The target is a BrnT family toxin from Candidatus Gottesmanbacteria. Its binding site combines one face of a long helix with a neighboring strand and loop, and the binder is a nanobody.

Target sequence: MSKSPDFNRLQRFDWDVSNINKNKEKHKVEHQECEEIFTNKPLVFIEDKQHSQTENRWGALGKTNKGRLLVIYFTIRTDKIRVISARDQGKKDRLAYKLAENLSKKQSKERGDKSK

Starting nanobody: EVQLVESGGGLVQAGDSLRLSCTASGRSLSSYYAAWFRQAPGKEREFVSVIRPSNGISDYADSVRGRFSISADSAKNTVYLQMNSLKPEDTAVYYCAVAPPDMNVFALLYDDKAHWGQGTQVTVSS

Predicted starting complex, target first:
């Protein structure tokens, strides 16, 4: 059974000189854009199968405030989100994200906004 | 672990209907998203429809929306795909797949955790 992180408790980012500009240089993704996907909905977690036992890694599909669709791979370190890579969603990512948007809209209507 | 058995395929004429079934054993489908995919010869596997059996919430690929209907019967641990107004381009092997709830349906698109059955052939002649 796969797990997603508990982001209700994780609202800070682990930026330093080694990673803050990395994805801007590689993929034209600003670090602020990375942060935005974690506050916008939907946010979809996918597994990163290449992580080690000493470091939990996850992928996330999300959108920026301006609607840019990103896929971000990250770890959790000392209860902070550490972004490893961030780039535009590919074809498979966009299909997955569209499904998440549709399913999330239907679920929110049925559940009546009971989530915390 | 979960085991999936697909059935209901066949040879039909354009405009006909078929109902496919996917029966699970080993675990209740209410713990999973369930989906149908299809693969025509020489093409990549393509998403068709998804359902969450616990609440019936579903979605469809645009190519089948309005013609296909997915449903679930939790008592029989079975997911159905009702295919109406079939067209020759619907010809494919249809596969049922499930993904764990925490990885959501999207694991199926990445083929990371999906188990695929052997599939059931649907052939629609002109």
């Amino acid at each position: 059974m796969s797990k997603s992180p508990d982001f209700n408790r994780l609202q800070r980012f682990d930026w330093d000189v080694s990673n803050i500009n990395k994805n801007k240089e590689k993929h034209k993704v600003e670090h602020q854009e990375c942060e935005e996907i974690f506050t916008n909905k939907p946010l979809v977690f996918i597994e990163d199968k290449q992580h080690s036992q000493t470091e939990n890694r996850w992928g996330a599909l999300g959108k920026t405030n301006k609607g840019r669709l990103l896929v971000i791979y990250f770890t959790i370190r000392t209860d902070k989100i550490r972004v490893i890579s961030a780039r535009d969603q590919g074809k498979k990512d966009r299909l997955a994200y569209k499904l998440a948007e549709n399913l999330s809209k239907k679920q929110s209507k049925e559940r009546g906004d009971k989530s915390k | 672990e979960v085991q999936l058995v697909e059935s209901g395929g066949g040879l039909v004429q354009a405009g006909d209907s078929l109902r496919l079934s996917c029966t699970a054993s080993g675990r209740s489908l209410s713990s999973y998203y369930a989906a149908w995919f299809r693969q025509a010869p020489g093409k990549e596997r393509e998403f068709v429809s998804v359902i969450r059996p616990s609440n019936g919430i579903s979605d469809y690929a645009d190519s089948v929306r309005g013609r296909f209907s997915i449903s679930a019967d939790s008592a029989k641990n079975t997911v159905y795909l009702q295919m109406n107004s079939l067209k020759p381009e619907d010809t494919a092997v249809y596969y049922c797949a499930v993904a764990p709830p925490d990885m959501n349906v999207f694991a199926l698109l990445y083929d990371d955790k999906a188990h695929w059955g052997q599939g059931t052939q649907v052939t629609v002649s002109s």

Residues are numbered sequentially along each chain, not by an antibody scheme. At the start, the nanobody's CDR2 loop meets the target helix from L99 to Q107, while CDR3 covers K92 to A100 and reaches across to V44 through K49. All structures and effects on binding here come from computation, not experiment.

## Mutant 1: M103R/K113Q

If I introduce M103R/K113Q, does predicted binding go down? No, it holds steady. In CDR3, glutamine gives up K113's salt bridge to target E47, and binder position 103 has no stable contact either way. That bridge may be dispensable. The starting design remains the current lead.

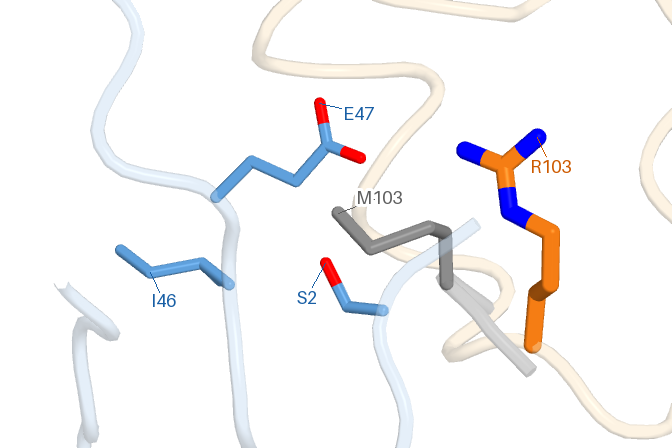
M103R near target I46 and E47, with the old side chain gray, the new one orange and target residues blue. The close-ups each come from a single predicted structure, whose polar contacts are dashed; some don't hold up in repeat predictions, and the text doesn't count them.

## Mutant 2: Y33L/N55Y

Does Y33L/N55Y give the target a stronger partner? No, a far weaker one is predicted. Binder Y33 in CDR1 only grazes target L103 and Q107, as N55 in CDR2 does target E110. The mutant cannot be placed reliably, and such light contacts do not explain the loss.

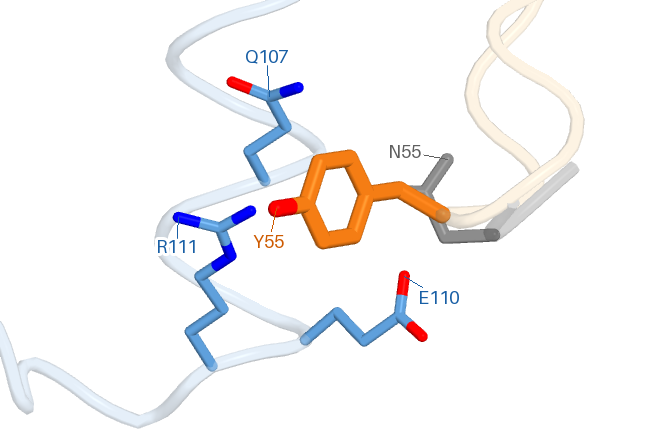
N55Y laid onto the earlier pose, near target Q107, E110 and R111.

## Mutant 3: Y110W/K113R

Is Y110W/K113R harmful or helpful? Harmful, by prediction. Binder Y110 rests against target K92 and hydrogen-bonds to D93, while binder K113 pairs with target E47. Arginine preserves the charge, so tryptophan's bulk is a suspect, but there is no dependable mutant structure to check.

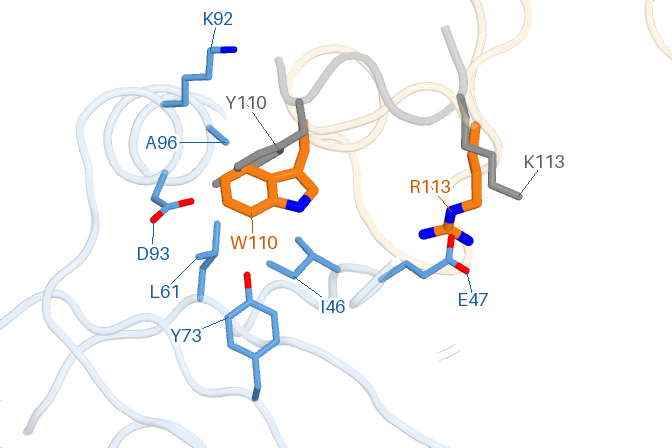
Y110W/K113R with target E47, K92 and D93.

## Mutant 4: V50I/Y110F

V50I/Y110F binds better than the current lead: agree or disagree? Disagree; it is computed to be about equal. In CDR2, isoleucine trades valine's contact with target L103 for a brush with L99. Binder F110, lacking a hydroxyl, loses the bond to target D93 but lies against K92 and A96 and gains a backbone hydrogen bond to K49, which may compensate.

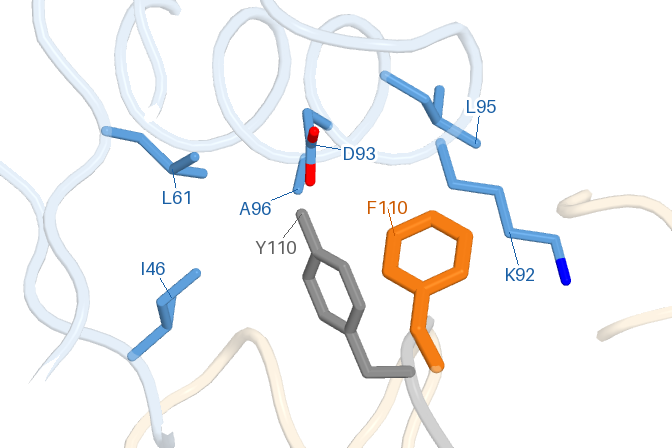
Y110F among target I46, K92, D93 and A96.

## Mutant 5: L109D/Y110W

Does L109D/Y110W reduce affinity? Yes, predicted affinity falls sharply, and no reliable pose emerges. Binder L109, in CDR3, covers target L95, A96 and L99, where burying a charged aspartate should be costly. Y110W may contribute too.

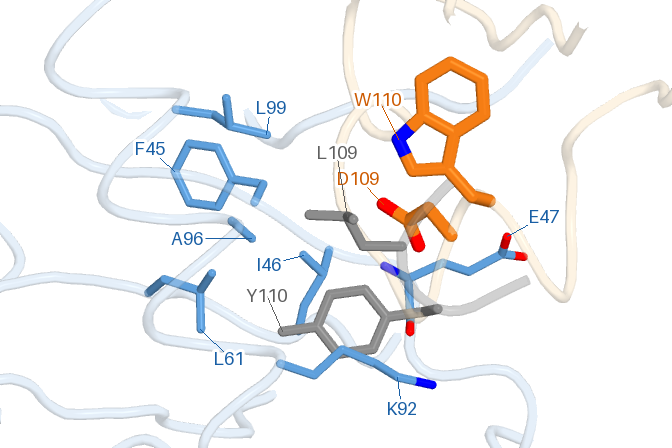
L109D/Y110W laid onto the earlier pose, near target I46, K92, A96 and L99.

## Mutant 6: F106A/K113Q

What is F106A/K113Q likely to do to binding? Enhance it, the model predicts, so this becomes the current lead. In CDR3, F106 spans target V44, A96, L99 and A100, whereas alanine reaches only A96. Binder Q113 replaces the salt bridge with a hydrogen bond to target E47's backbone, and binder Y110 gains contact with target A96. Removing the ring may let the loop settle, though neither substitution is tested alone.

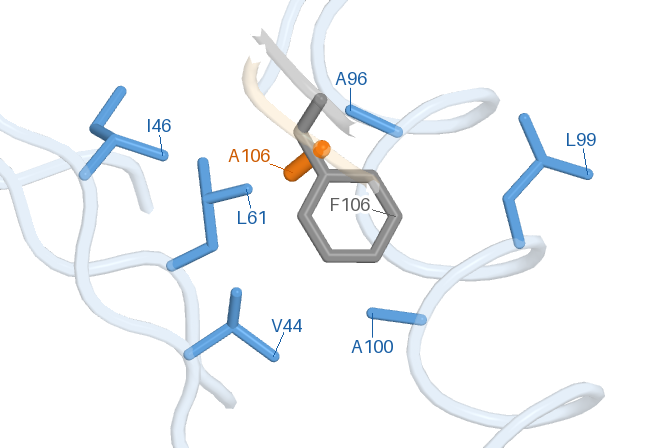
F106A facing target V44, A96, L99 and A100.

## Mutant 7: I57A/L109Q

If I introduce I57A/L109Q, does binding drop? Yes, steeply in the prediction. In CDR2, alanine loses I57's contacts with target K106 and Q107. Binder Q109 makes a backbone hydrogen bond to target K92 but gives up leucine's packing against K92, L95 and A96. The pose shifts, plausibly because both loops lose a nonpolar anchor.

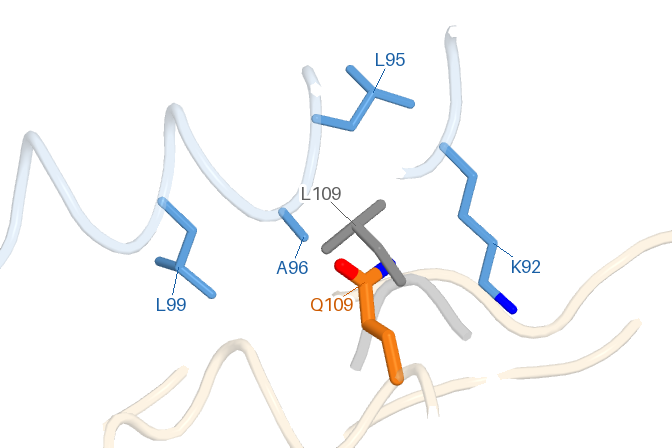
L109Q beside target K92, L95, A96 and L99.

## Mutant 8: D102S/Y110I

Could you check whether D102S/Y110I makes a stronger partner? It is predicted to make a weaker one. In CDR3, serine loses D102's packing and backbone hydrogen bond with target M1. Binder I110 keeps tyrosine's contacts with target I46 and A96 but not K92 or D93. Either loss could matter.

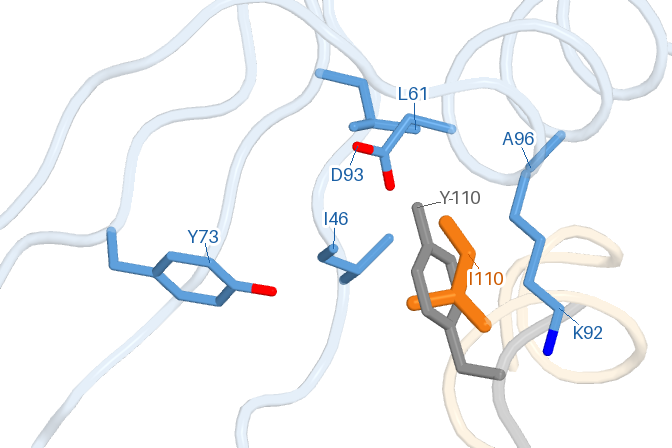
Y110I among target I46, K92, D93 and A96.

## Mutant 9: V50F/S58A

Does V50F/S58A help or harm? It harms modelled binding. Binder position 58 still bonds to target K106 through its backbone, and binder F50 meets target L99 as valine does. Binder D59 and V105 lose contact with target L99 and A100 respectively, suggesting that the ring crowds its neighbors.

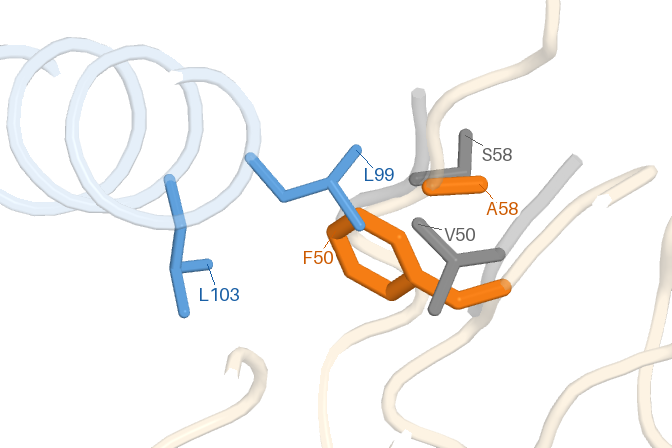
V50F/S58A with target L99 and L103.

## Mutant 10: M103W/N104Y

Would you agree that M103W/N104Y improves on the current lead? No, it is expected to bind worse. In CDR3, tryptophan lies against target F45 and I46 instead of E47, and tyrosine merely skims F45. Binder Y110 loses contact with target A96, so the added bulk may unsettle the loop.

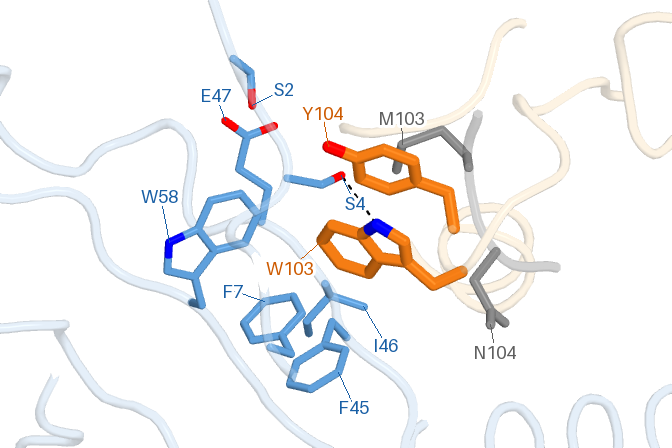
M103W/N104Y near target F45, I46 and E47, with the old binder laid onto the new pose.

## Mutant 11: N55Y/Y110M

Does N55Y/Y110M lower affinity? No, computed affinity seems steady, and the current lead stays. Binder Y55 leans on target Q107 and hydrogen-bonds to R111. Binder M110 loses the hydrogen bond to target D93 but fits against I46, D93 and A96, with a backbone bond to K49. Gains and losses may cancel.

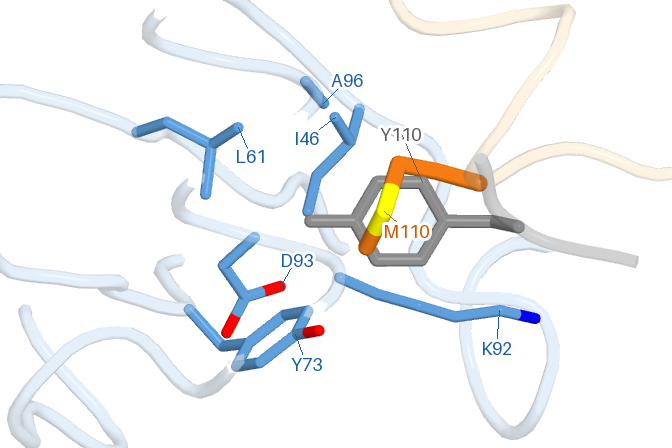
Y110M among target I46, D93 and A96.

## Mutant 12: D102W/Y110E

What should D102W/Y110E do to binding? Greatly diminish it, according to the model, which finds no trustworthy pose. Binder D102 normally touches target M1. Glutamate replacing binder Y110 would bring negative charge near target D93 and nonpolar I46, a likely mismatch, though tryptophan may share the blame.

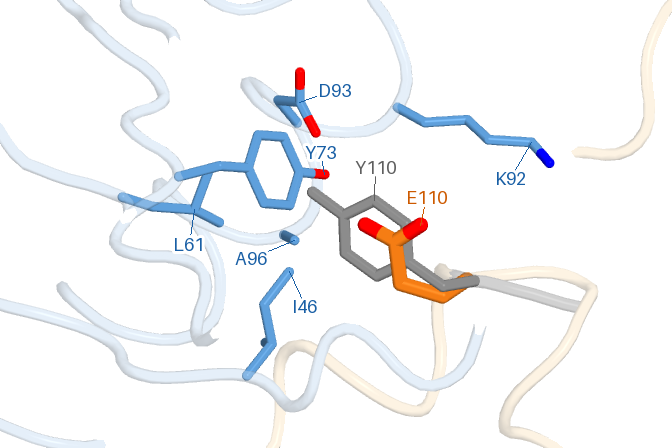
Y110E near target I46, K92 and D93.

## Mutant 13: V50L/A106L

If I make V50L/A106L, does predicted binding go down? Yes, it drops. Binder L50 reaches target L103 as well as L99, but binder L106 only grazes target V44, A96 and A100. Its neighbor V105 loses contact with target L99 and A100, hinting that the larger side chains hold CDR3 off the helix.

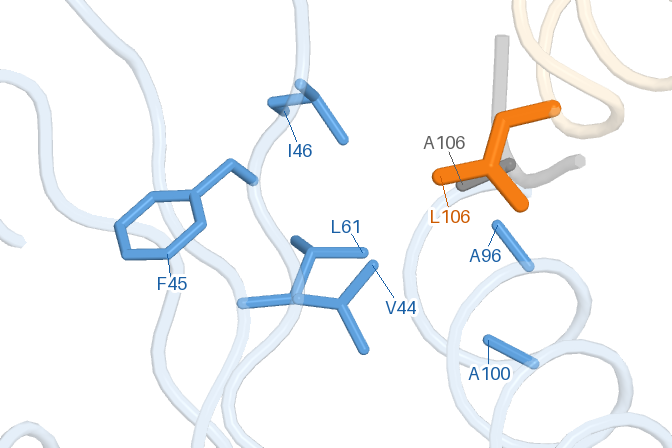
A106L facing target V44, A96 and A100.

## Mutant 14: S31R/M103R

Does S31R/M103R offer the target a stronger partner? Yes, by prediction, and it becomes the current lead. Position 31 in CDR1 has no lasting contact before or after. Binder R103 turns methionine's packing against target E47 into a salt bridge, a plausible but unisolated cause. M103R brings no net gain in the first mutant, so context may matter.

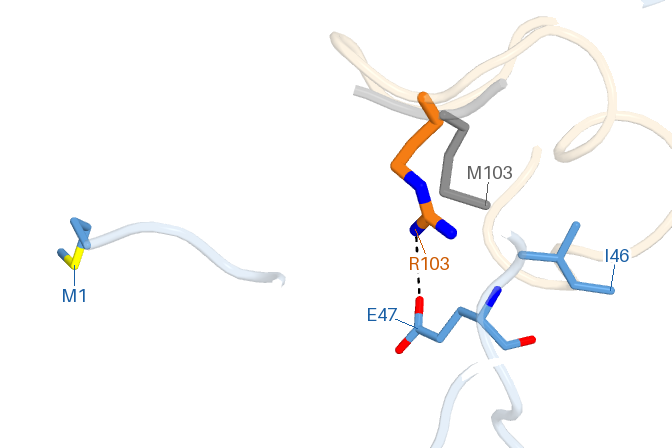
M103R with target M1, I46 and E47.

## Mutant 15: D59M/L109V

Is D59M/L109V helpful or harmful? Harmful, the calculation suggests. In CDR2, methionine touches target K98, L99 and N102 but forfeits aspartate's hydrogen bond to N102 and salt bridge to K106. Binder V109 retains leucine's partners, making the lost polar bonds the likelier explanation.

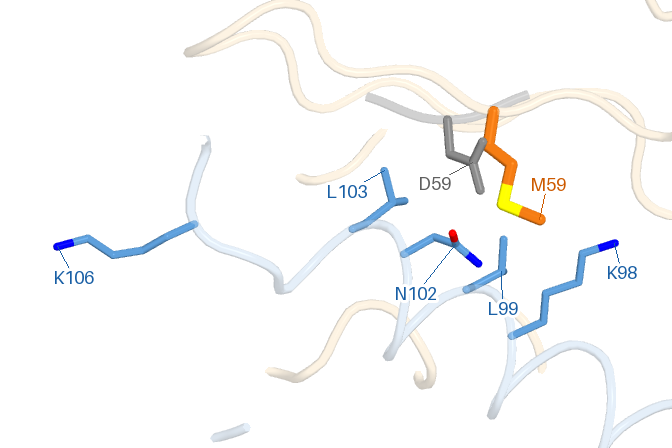
D59M beside target L99, N102 and K106.

## Mutant 16: A99V/L109F

A99V/L109F beats the current lead: agree or disagree? Agree, it is predicted to bind better and is kept. Binder position 99, in CDR3, makes no steady target contact either way. Binder F109 holds target K92, L95 and A96 and extends to L99. The ring may cover this patch more fully, although valine could help indirectly.

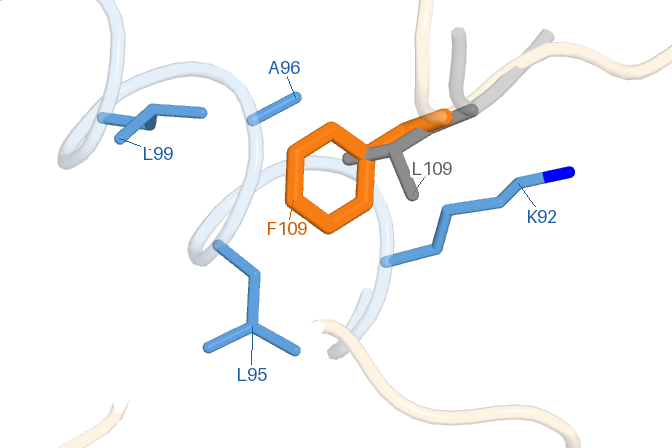
L109F against target K92, L95, A96 and L99.

## What does this target want from a binder?

The best design overall carries S31R/A99V/M103R/F106A/L109F/K113Q. It is predicted to bind far better than the start, with moderate confidence in its interface.

Final nanobody: EVQLVESGGGLVQAGDSLRLSCTASGRSLSRYYAAWFRQAPGKEREFVSVIRPSNGISDYADSVRGRFSISADSAKNTVYLQMNSLKPEDTAVYYCAVVPPDRNVAALFYDDQAHWGQGTQVTVSS

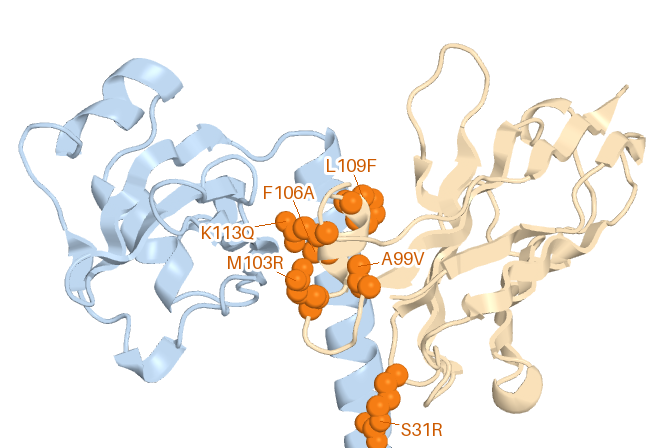
The final complex, with the target pale blue, the binder pale orange and side chains changed from the start as orange spheres.

The predictions favor nonpolar cover for the target helix: phenylalanine at binder position 109, supported by V105, V50 and I57. Small side chains appear to suit binder positions 50 and 106. Binder Y110 links target I46, K92 and D93, though mutants with phenylalanine or methionine there hold level.

Around this core, they favor matched polar groups: binder D59 for target N102 and K106, and binder R103 and Q113 for the side chain and backbone of target E47.

They disfavor mutants with polar residues at binder position 109, tryptophan, isoleucine or glutamate at 110, or large aromatics at 50, 103 and 104. Because the substitutions come in pairs, each single-position preference remains an inference.